Student: How does a nanobody grip a surface where greasy side chains lie among charged ones? Covering the former sheds water favorably, but burying the latter without partners is costly.

Tutor: That is the problem at this site on shikimate kinase. Every structure and binding effect we discuss is calculated, with none measured.

Student: Here is the target: MKNVVLTGYRCTGKTSVGRGLATRLRRPFFDTDDLVRERTGMSVRRIVAEQGWASFRAVEKAVIADLASMQGAVVALGGGAVLDPENAAAVKENGRVIWLVADARTIVARMGEDPVSASQRPSLRGTDRLTETVQVLSERTPVYRAAADFTVDTTGKTVDDIAAEIDGFLARIPDMTPPGGTDPCGS

And the starting nanobody: QVQLQESGGGLVQTGGSLRLSCKASGRTSDVYYMAWSRQAPGKQREFVASIFWENGATYYSGSVKGRFTVSRDNAKETVYLQMNDLKPEDSAVYYCAANLDVTFSFSGSHYDYWGRGTQVTVSS

Structure prediction before any mutation:
Amino acid sequence: MKNVVLTGYRCTGKTSVGRGLATRLRRPFFDTDDLVRERTGMSVRRIVAEQGWASFRAVEKAVIADLASMQGAVVALGGGAVLDPENAAAVKENGRVIWLVADARTIVARMGEDPVSASQRPSLRGTDRLTETVQVLSERTPVYRAAADFTVDTTGKTVDDIAAEIDGFLARIPDMTPPGGTDPCGS
Amino acid sequence: QVQLQESGGGLVQTGGSLRLSCKASGRTSDVYYMAWSRQAPGKQREFVASIFWENGATYYSGSVKGRFTVSRDNAKETVYLQMNDLKPEDSAVYYCAANLDVTFSFSGSHYDYWGRGTQVTVSS
Repeated sequence: MKNVVLTGYRCTGKTSVGRGLATRLRRPFFDTDDLVRERTGMSVRRIVAEQGWASFRAVEKAVIADLASMQGAVVALGGGAVLDPENAAAVKENGRVIWLVADARTIVARMGEDPVSASQRPSLRGTDRLTETVQVLSERTPVYRAAADFTVDTTGKTVDDIAAEIDGFLARIPDMTPPGGTDPCGS
Repeated sequence: QVQLQESGGGLVQTGGSLRLSCKASGRTSDVYYMAWSRQAPGKQREFVASIFWENGATYYSGSVKGRFTVSRDNAKETVYLQMNDLKPEDSAVYYCAANLDVTFSFSGSHYDYWGRGTQVTVSS
């Protein structure tokens, strides 16, 4: 049974949707940034600050390689993970990649609500943050699109709505449906 | 609440095998996964292995992959850790743990319930 892999830019809901979907499907949930932190004892921010981006990307790649060999997991990828073609190839070989999309304004609004995001850049101007988000999305969208097997627009949807949409897609693919059906909330 | 009770620890020679058991009781229907962690004297607690309660999916730390196997009873109230090819560095107190959400954690500080632990000692 192939993995479900969530990709997309930060604050598109990968972690919350991934956890909700994993609960619905009764599958284990992994977040690659959490696994990097566990393997190293350091936050992503701290690794980058003390050891540089190359060190972080190397650990991230090792984590992704381990996850790609698993069966039946739900994985939330870090926002830059699929920029590395080897990572993209690894997750697609044994998984279905779901791209979670939100417009830049929605992402910026969610950044303001996330305590972790606020602590990273709490004093940035709104327009500076929006401009950066639009630019990064423009640069990364072709990569996310190329990696994705399915795309879900998260704008204006609840976690449950998005998880149900993904579940409906997975139900049409035989190697993604576990025994016991696709209705975890049914009687 | 969930109560966890480990058993099966003991003294074993290098290259030997042990099988640990963890009996879960109480509100076990709320458990998403069980995990084994271990702590050697003077070391931090480290993740060993986990098994998802409903579907049996497993994950292993790199240091034990290929040597240890986590499994569960068909009744779904007991989890086992089969430890093969034991090494002196595997000596530790082994803890059973349970988590009430699907999010995987290696730290051990985020597990919702813990057993009291069982000692494994591997002699040279």

How do they meet?

Tutor: Numbering runs sequentially along each chain, without an antibody scheme. The binder's CDR2 loop lies against the target's Arg26 to Pro28, Phe30 and Met70. CDR3 pairs its backbone with the target's strand at Phe29 and reaches the helices carrying Arg19 and Glu38. Mutations are always in the binder, and each variant is compared with the parent, the best design so far.

Student: What does Ser107 to Arg in CDR3 do?

Tutor: Predicted binding is essentially unchanged, so the parent stays. The serine's backbone hydrogen bond to the target's Glu38 gives way to arginine resting against that residue. The new positive charge also sits near the target's Arg37, which may cancel any gain.

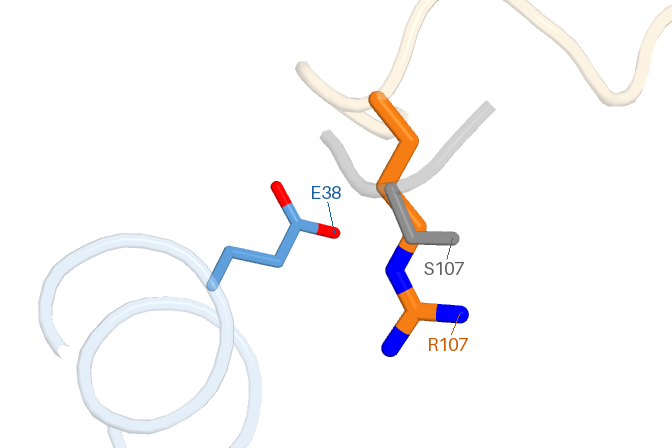
Ser107 to Arg beside the target's Glu38, with the old side chain gray, the new one orange and target residues blue, as in all the close-ups. Dashes in these pictures mark polar contacts in a single prediction; the text counts only contacts that most of the models share.

Student: And Phe52 to His in CDR2, with Val102 to Thr and Ser107 to Gln in CDR3?

Tutor: That is expected to be a much weaker binder. In the parent, Phe52 covers the target's Arg26, Arg27 and Pro28, while Val102 nestles among its Arg19, Ala22, Thr23 and Phe29. Making both more polar plausibly spoils those fits, but the variant has no reliable placement to check.

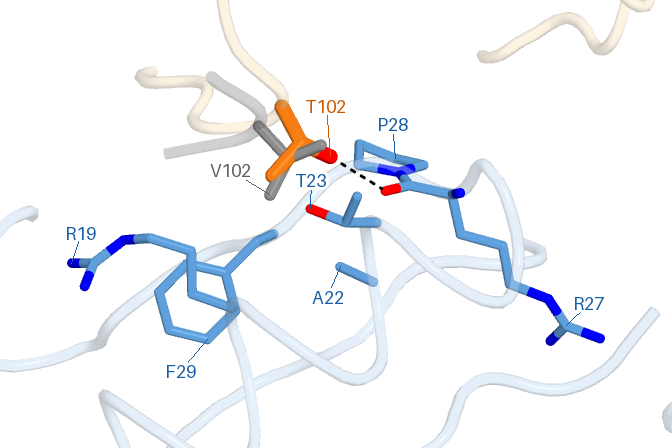
Val102 to Thr, with the target's Arg19, Ala22, Thr23 and Arg27 to Phe29.

Student: What about Glu54 to Ile, Thr58 to Asn and Tyr59 to Gln, all in CDR2?

Tutor: Predicted binding is reduced, and the docking becomes uncertain. Isoleucine cannot keep Glu54's salt bridge to the target's Arg26, and glutamine lacks the ring Tyr59 lays on the target's Phe30 and Met70. Either could matter; Thr58 only grazes that methionine.

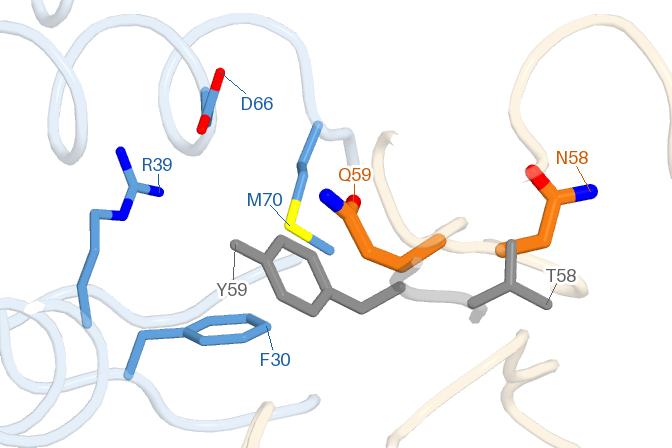
Tyr59 to Gln and Thr58 to Asn, near the target's Phe30, Arg39, Asp66 and Met70.

Student: Suppose CDR3 takes Phe104 to Tyr, Phe106 to Trp and Ser107 to Thr.

Tutor: The prediction is a weaker binder, with no dependable pose. The parent's Phe104 touches the target's Phe30, and its Phe106 lies on the target's Leu35 and Glu38. All three replacements add bulk, so crowding is a possible cause.

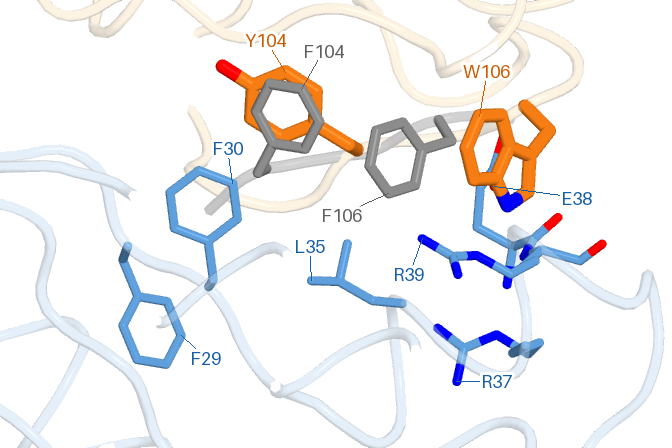
Phe106 to Trp and Phe104 to Tyr, overlaid on the parent's pose near the target's Phe30, Leu35 and Glu38.

Student: How about Tyr32 to Ala in CDR1, plus Phe52 to His and Phe104 to Gln?

Tutor: Predicted binding is sharply reduced, leaving the arrangement unresolved. Tyr32 merely brushes the target's Thr23, so I suspect the loss of the phenylalanines' nonpolar contacts around the target's Pro28 and Phe30. His52 again arrives with other mutations, so its share is unknown.

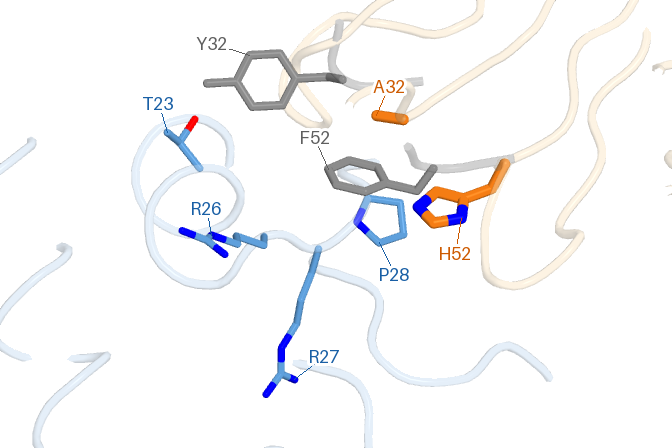
Phe52 to His and Tyr32 to Ala, with the target's Thr23, Arg26, Arg27 and Pro28.

Student: What happens with Ala57 to Val in CDR2, and Phe104 to Ile and His110 to Ala in CDR3?

Tutor: Predicted binding is greatly improved, and this becomes the parent. Ile104 keeps the backbone hydrogen bond to the target's Phe29 and now contacts its Pro28 as well as Phe30. A compact, branched side chain may fit there better and favor a strand shape. The binder's Asp101 also meets the target's Arg19, and Ser107 takes over from Phe106 in leaning on the target's Glu38. Neither Val57 nor Ala110 makes steady contact, but they could act indirectly, so the credit is shared.

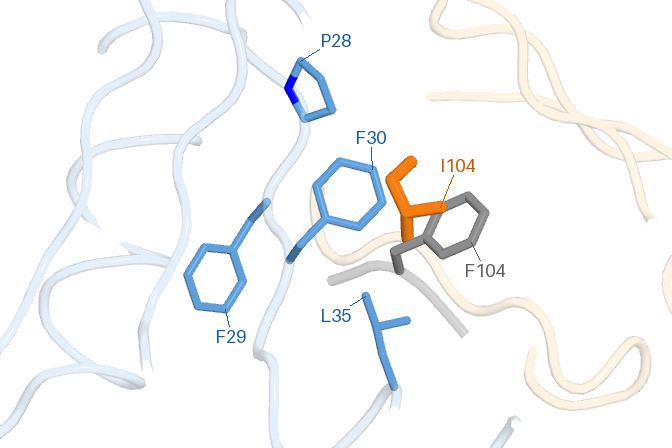
Phe104 to Ile, with the target's Pro28, Phe29, Phe30 and Leu35.

Student: Then Tyr33 to Ser in CDR1, with Ser107 to Arg and Gly108 to Ala in CDR3?

Tutor: We expect a stronger binder, and all three carry forward. Arg107 now adds a salt bridge to the serine's contact with the target's Glu38, though the target's Arg37 remains close. Positions 33 and 108 have no steady contact before or after. In CDR2, Asn55 gains a hydrogen bond to the target's Gly72 backbone, Tyr59 one to its Arg39, and Val57 reaches its Pro28, while CDR3 sheds some contacts with the target's Arg19, Phe29 and Phe30. Since Arg107 alone made no difference earlier, any benefit from it probably depends on its surroundings.

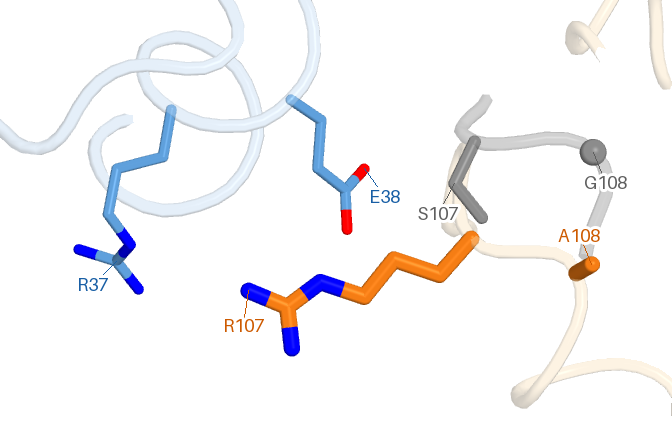
Ser107 to Arg and Gly108 to Ala, near the target's Arg37 and Glu38.

Student: Does Trp53 to Leu in CDR2 matter?

Tutor: It leaves predicted binding about unchanged and is not kept. Neither side chain engages the target steadily. The binder's Phe106 loses touch with the target's Arg39, apparently at little cost.

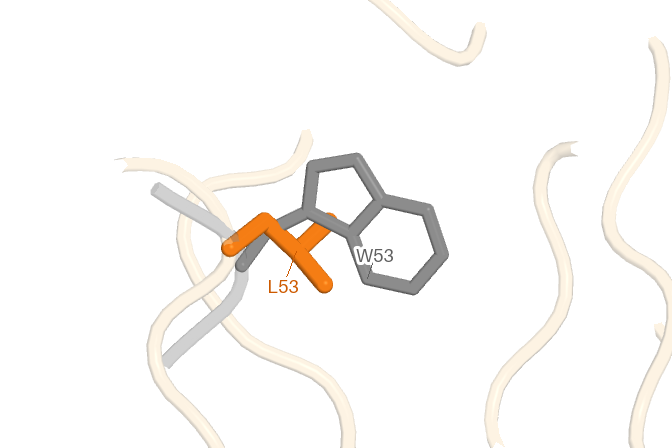
Trp53 to Leu, with no target residue near enough to draw.

Student: What of Tyr32 to Gly, Tyr59 to Glu and, in CDR3, Ser105 to Leu?

Tutor: A far weaker binder is predicted, with no trustworthy pose. The parent's Tyr59 now spans the target's Phe30, Leu35, Leu67 and Met70, a greasy patch ill suited to a carboxylate. Leucine also cannot replace Ser105's hydrogen bond to the target's Glu38, and glycine may loosen CDR1. These effects cannot be separated.

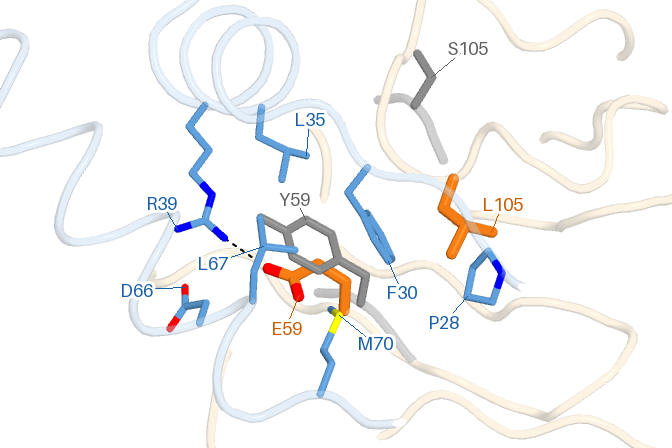
Tyr59 to Glu and Ser105 to Leu, with target residues including Phe30, Leu35, Arg39, Leu67 and Met70.

Student: And Asn55 to Ile alone, in CDR2?

Tutor: Predicted binding is greatly reduced. The hydrogen bond to the target's Gly72 backbone disappears, and isoleucine touches the target's Met1 instead. The binder's Val57 also loses the target's Pro28, and Tyr59 loses its Arg39 and Leu67 partners on the target. That suggests the asparagine's amide holds the whole loop in position.

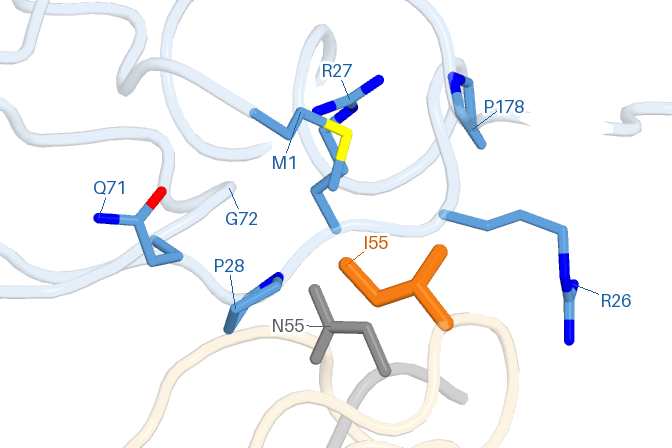
Asn55 to Ile, with target residues including Met1, Pro28, Gln71 and Gly72.

Student: What does Phe106 to Thr do in CDR3?

Tutor: Predicted binding is improved, giving a new parent. The ring lay against the target's Glu38 and Arg39. Threonine gives that up, keeps the backbone hydrogen bond to Glu38 and adds one from its side chain. A hydroxyl likely suits this charged edge because it offers the carboxylate a partner.

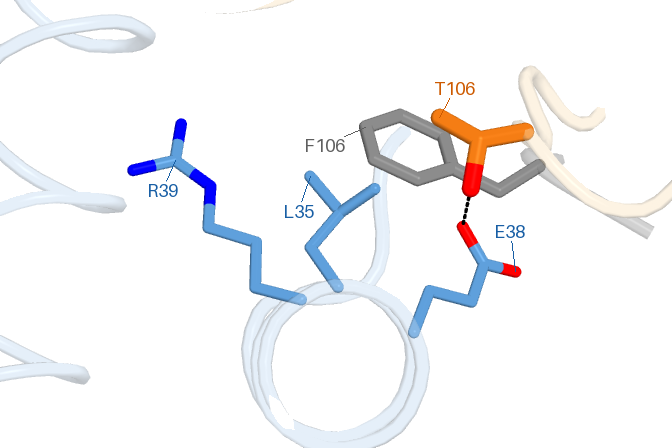
Phe106 to Thr, with the target's Leu35, Glu38 and Arg39.

Student: How do Tyr32 to Arg, Tyr59 to Arg and Ser105 to Pro fare?

Tutor: Together they are expected to make a weaker binder. Arg59 forms a salt bridge with the target's Glu38 and still touches its Phe30, but abandons Leu35, Arg39, Leu67 and Met70 there. Pro105 cannot hydrogen bond to that glutamate, and Arg32 finds no steady partner. The binder also loses Ile104's backbone bond to the target's Phe29 and framework Lys65's salt bridge to its Asp66. The new ion pair seems too little compensation.

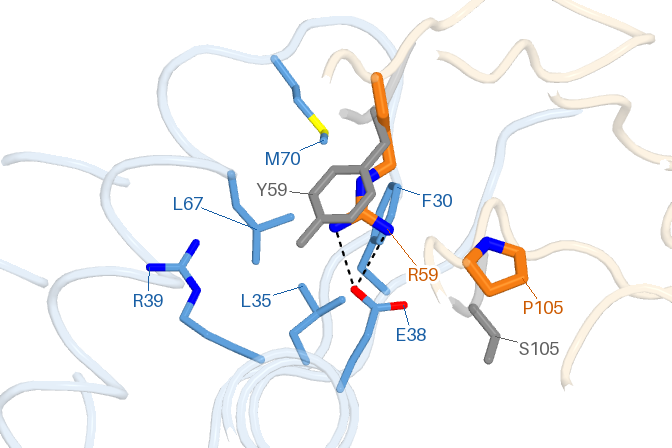
Tyr59 to Arg and Ser105 to Pro, with target residues including Phe30, Glu38, Leu67 and Met70.

Student: Take Thr103 to Asp, Ile104 to Trp and Thr106 to Tyr in CDR3.

Tutor: Predicted binding is heavily reduced, and the binder's position becomes unclear. Aspartate would put charge where Thr103 meets the target's Phe29. Tryptophan may overfill Ile104's place by the target's Pro28 and Phe30, and tyrosine removes the short hydroxyl serving its Glu38. Any of these might contribute.

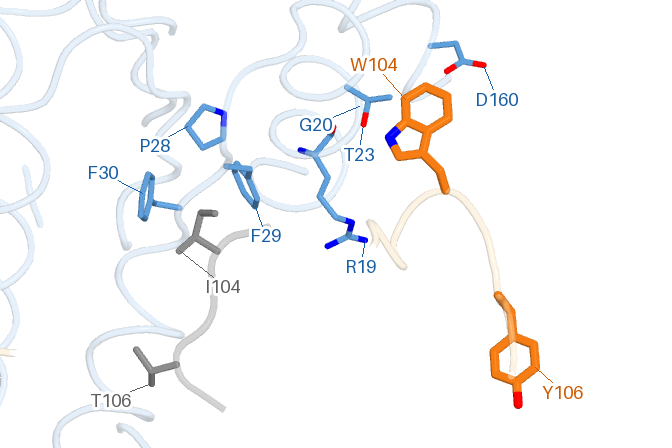
Ile104 to Trp and Thr106 to Tyr, overlaid on the parent's pose, with target residues including Pro28, Phe29 and Phe30.

Student: What about Glu54 to Asp, with Asp101 to Arg and Val102 to Leu in CDR3?

Tutor: This should be a much weaker binder by the prediction, which settles on no firm pose. Asp54 may fall short of the salt bridge to the target's Arg26. Arg101 could repel the target's Arg19, which the aspartate only skims, and Leu102 may be too large for valine's niche by the target's Ala22 and Thr23.

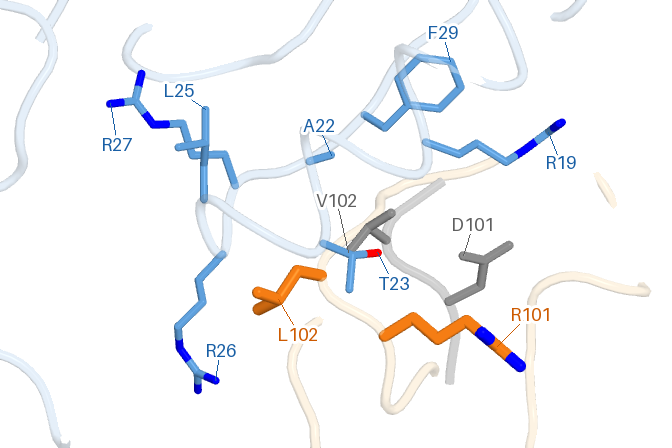
Val102 to Leu and Asp101 to Arg, with target residues including Arg19, Ala22, Thr23 and Phe29.

Student: And Asn99 to Ser in CDR3?

Tutor: Predicted binding is effectively unchanged, and the parent stands. Neither residue has a lasting contact with the target, so the swap has little to disturb.

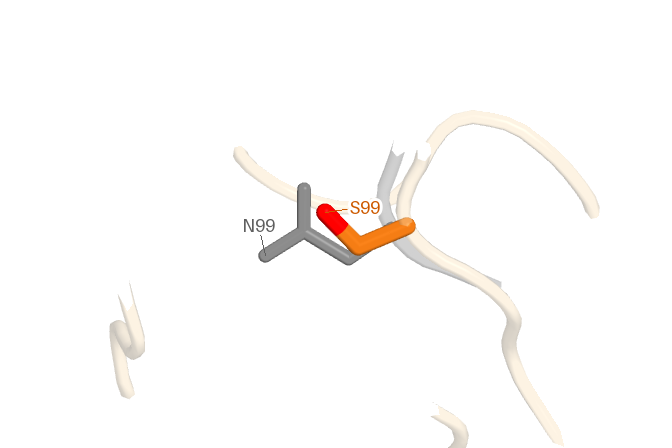
Asn99 to Ser, with no target residue close enough to show.

Student: What comes of Tyr59 to Phe, Val102 to Asp and Thr103 to Ile?

Tutor: Predicted binding is strongly reduced, with no credible docking. Phe59 lacks the hydroxyl that bonds to the target's Arg39, and Ile103 enlarges the side chain against its Phe29. My main suspect is Asp102, which would bury charge in valine's niche despite the target's nearby Arg19, but nothing isolates it.

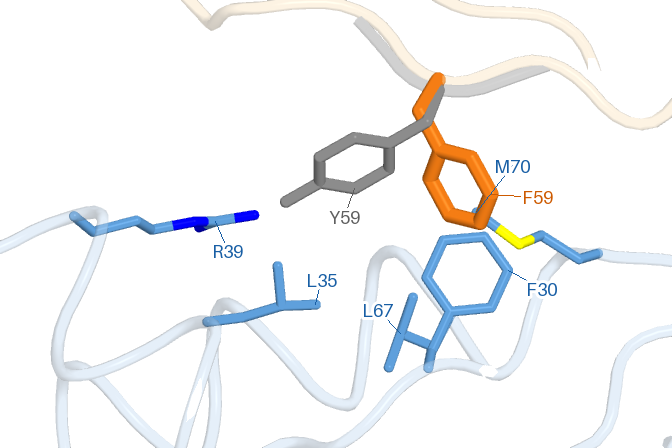
Tyr59 to Phe, overlaid on the parent's pose, with the target's Phe30, Leu35, Arg39, Leu67 and Met70.

Student: Which design is best overall?

Tutor: The one carrying Tyr33 to Ser, Ala57 to Val, Phe104 to Ile, Phe106 to Thr, Ser107 to Arg, Gly108 to Ala and His110 to Ala. Its interface is modelled confidently, and it is expected to be a much stronger binder than the start.

Its sequence is: QVQLQESGGGLVQTGGSLRLSCKASGRTSDVYSMAWSRQAPGKQREFVASIFWENGVTYYSGSVKGRFTVSRDNAKETVYLQMNDLKPEDSAVYYCAANLDVTISTRASAYDYWGRGTQVTVSS

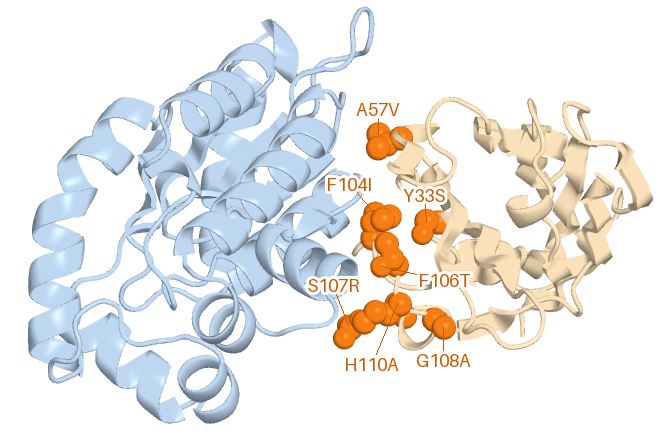
The final complex, with the target pale blue, the binder pale orange and side chains that differ from the start as orange spheres.

Student: So what does this target want?

Tutor: The predictions favor a nonpolar center with polar partners around it. In CDR3, compact Val102 and Ile104 flank Thr103 and bond through their backbones to the target's Phe29. In CDR2, Phe52, Val57 and Tyr59 cover the target's surface from Arg26 across Pro28 and Phe30 to Met70. At the edges, the binder's Glu54 and Lys65 pair with the target's Arg26 and Asp66, while its Ser105, Thr106 and Arg107 surround the target's Glu38.

The clearest lessons, from single mutations, are to keep Asn55's hydrogen bond to the target's Gly72 and to prefer a small hydroxyl over a ring at binder position 106. The combined mutations argue more tentatively against polar replacements at 52, charge or loss of the ring at 59, and extra bulk or polarity at 102 and 104. Binder positions 53 and 99 appear tolerant, but the swaps there bring no predicted gain.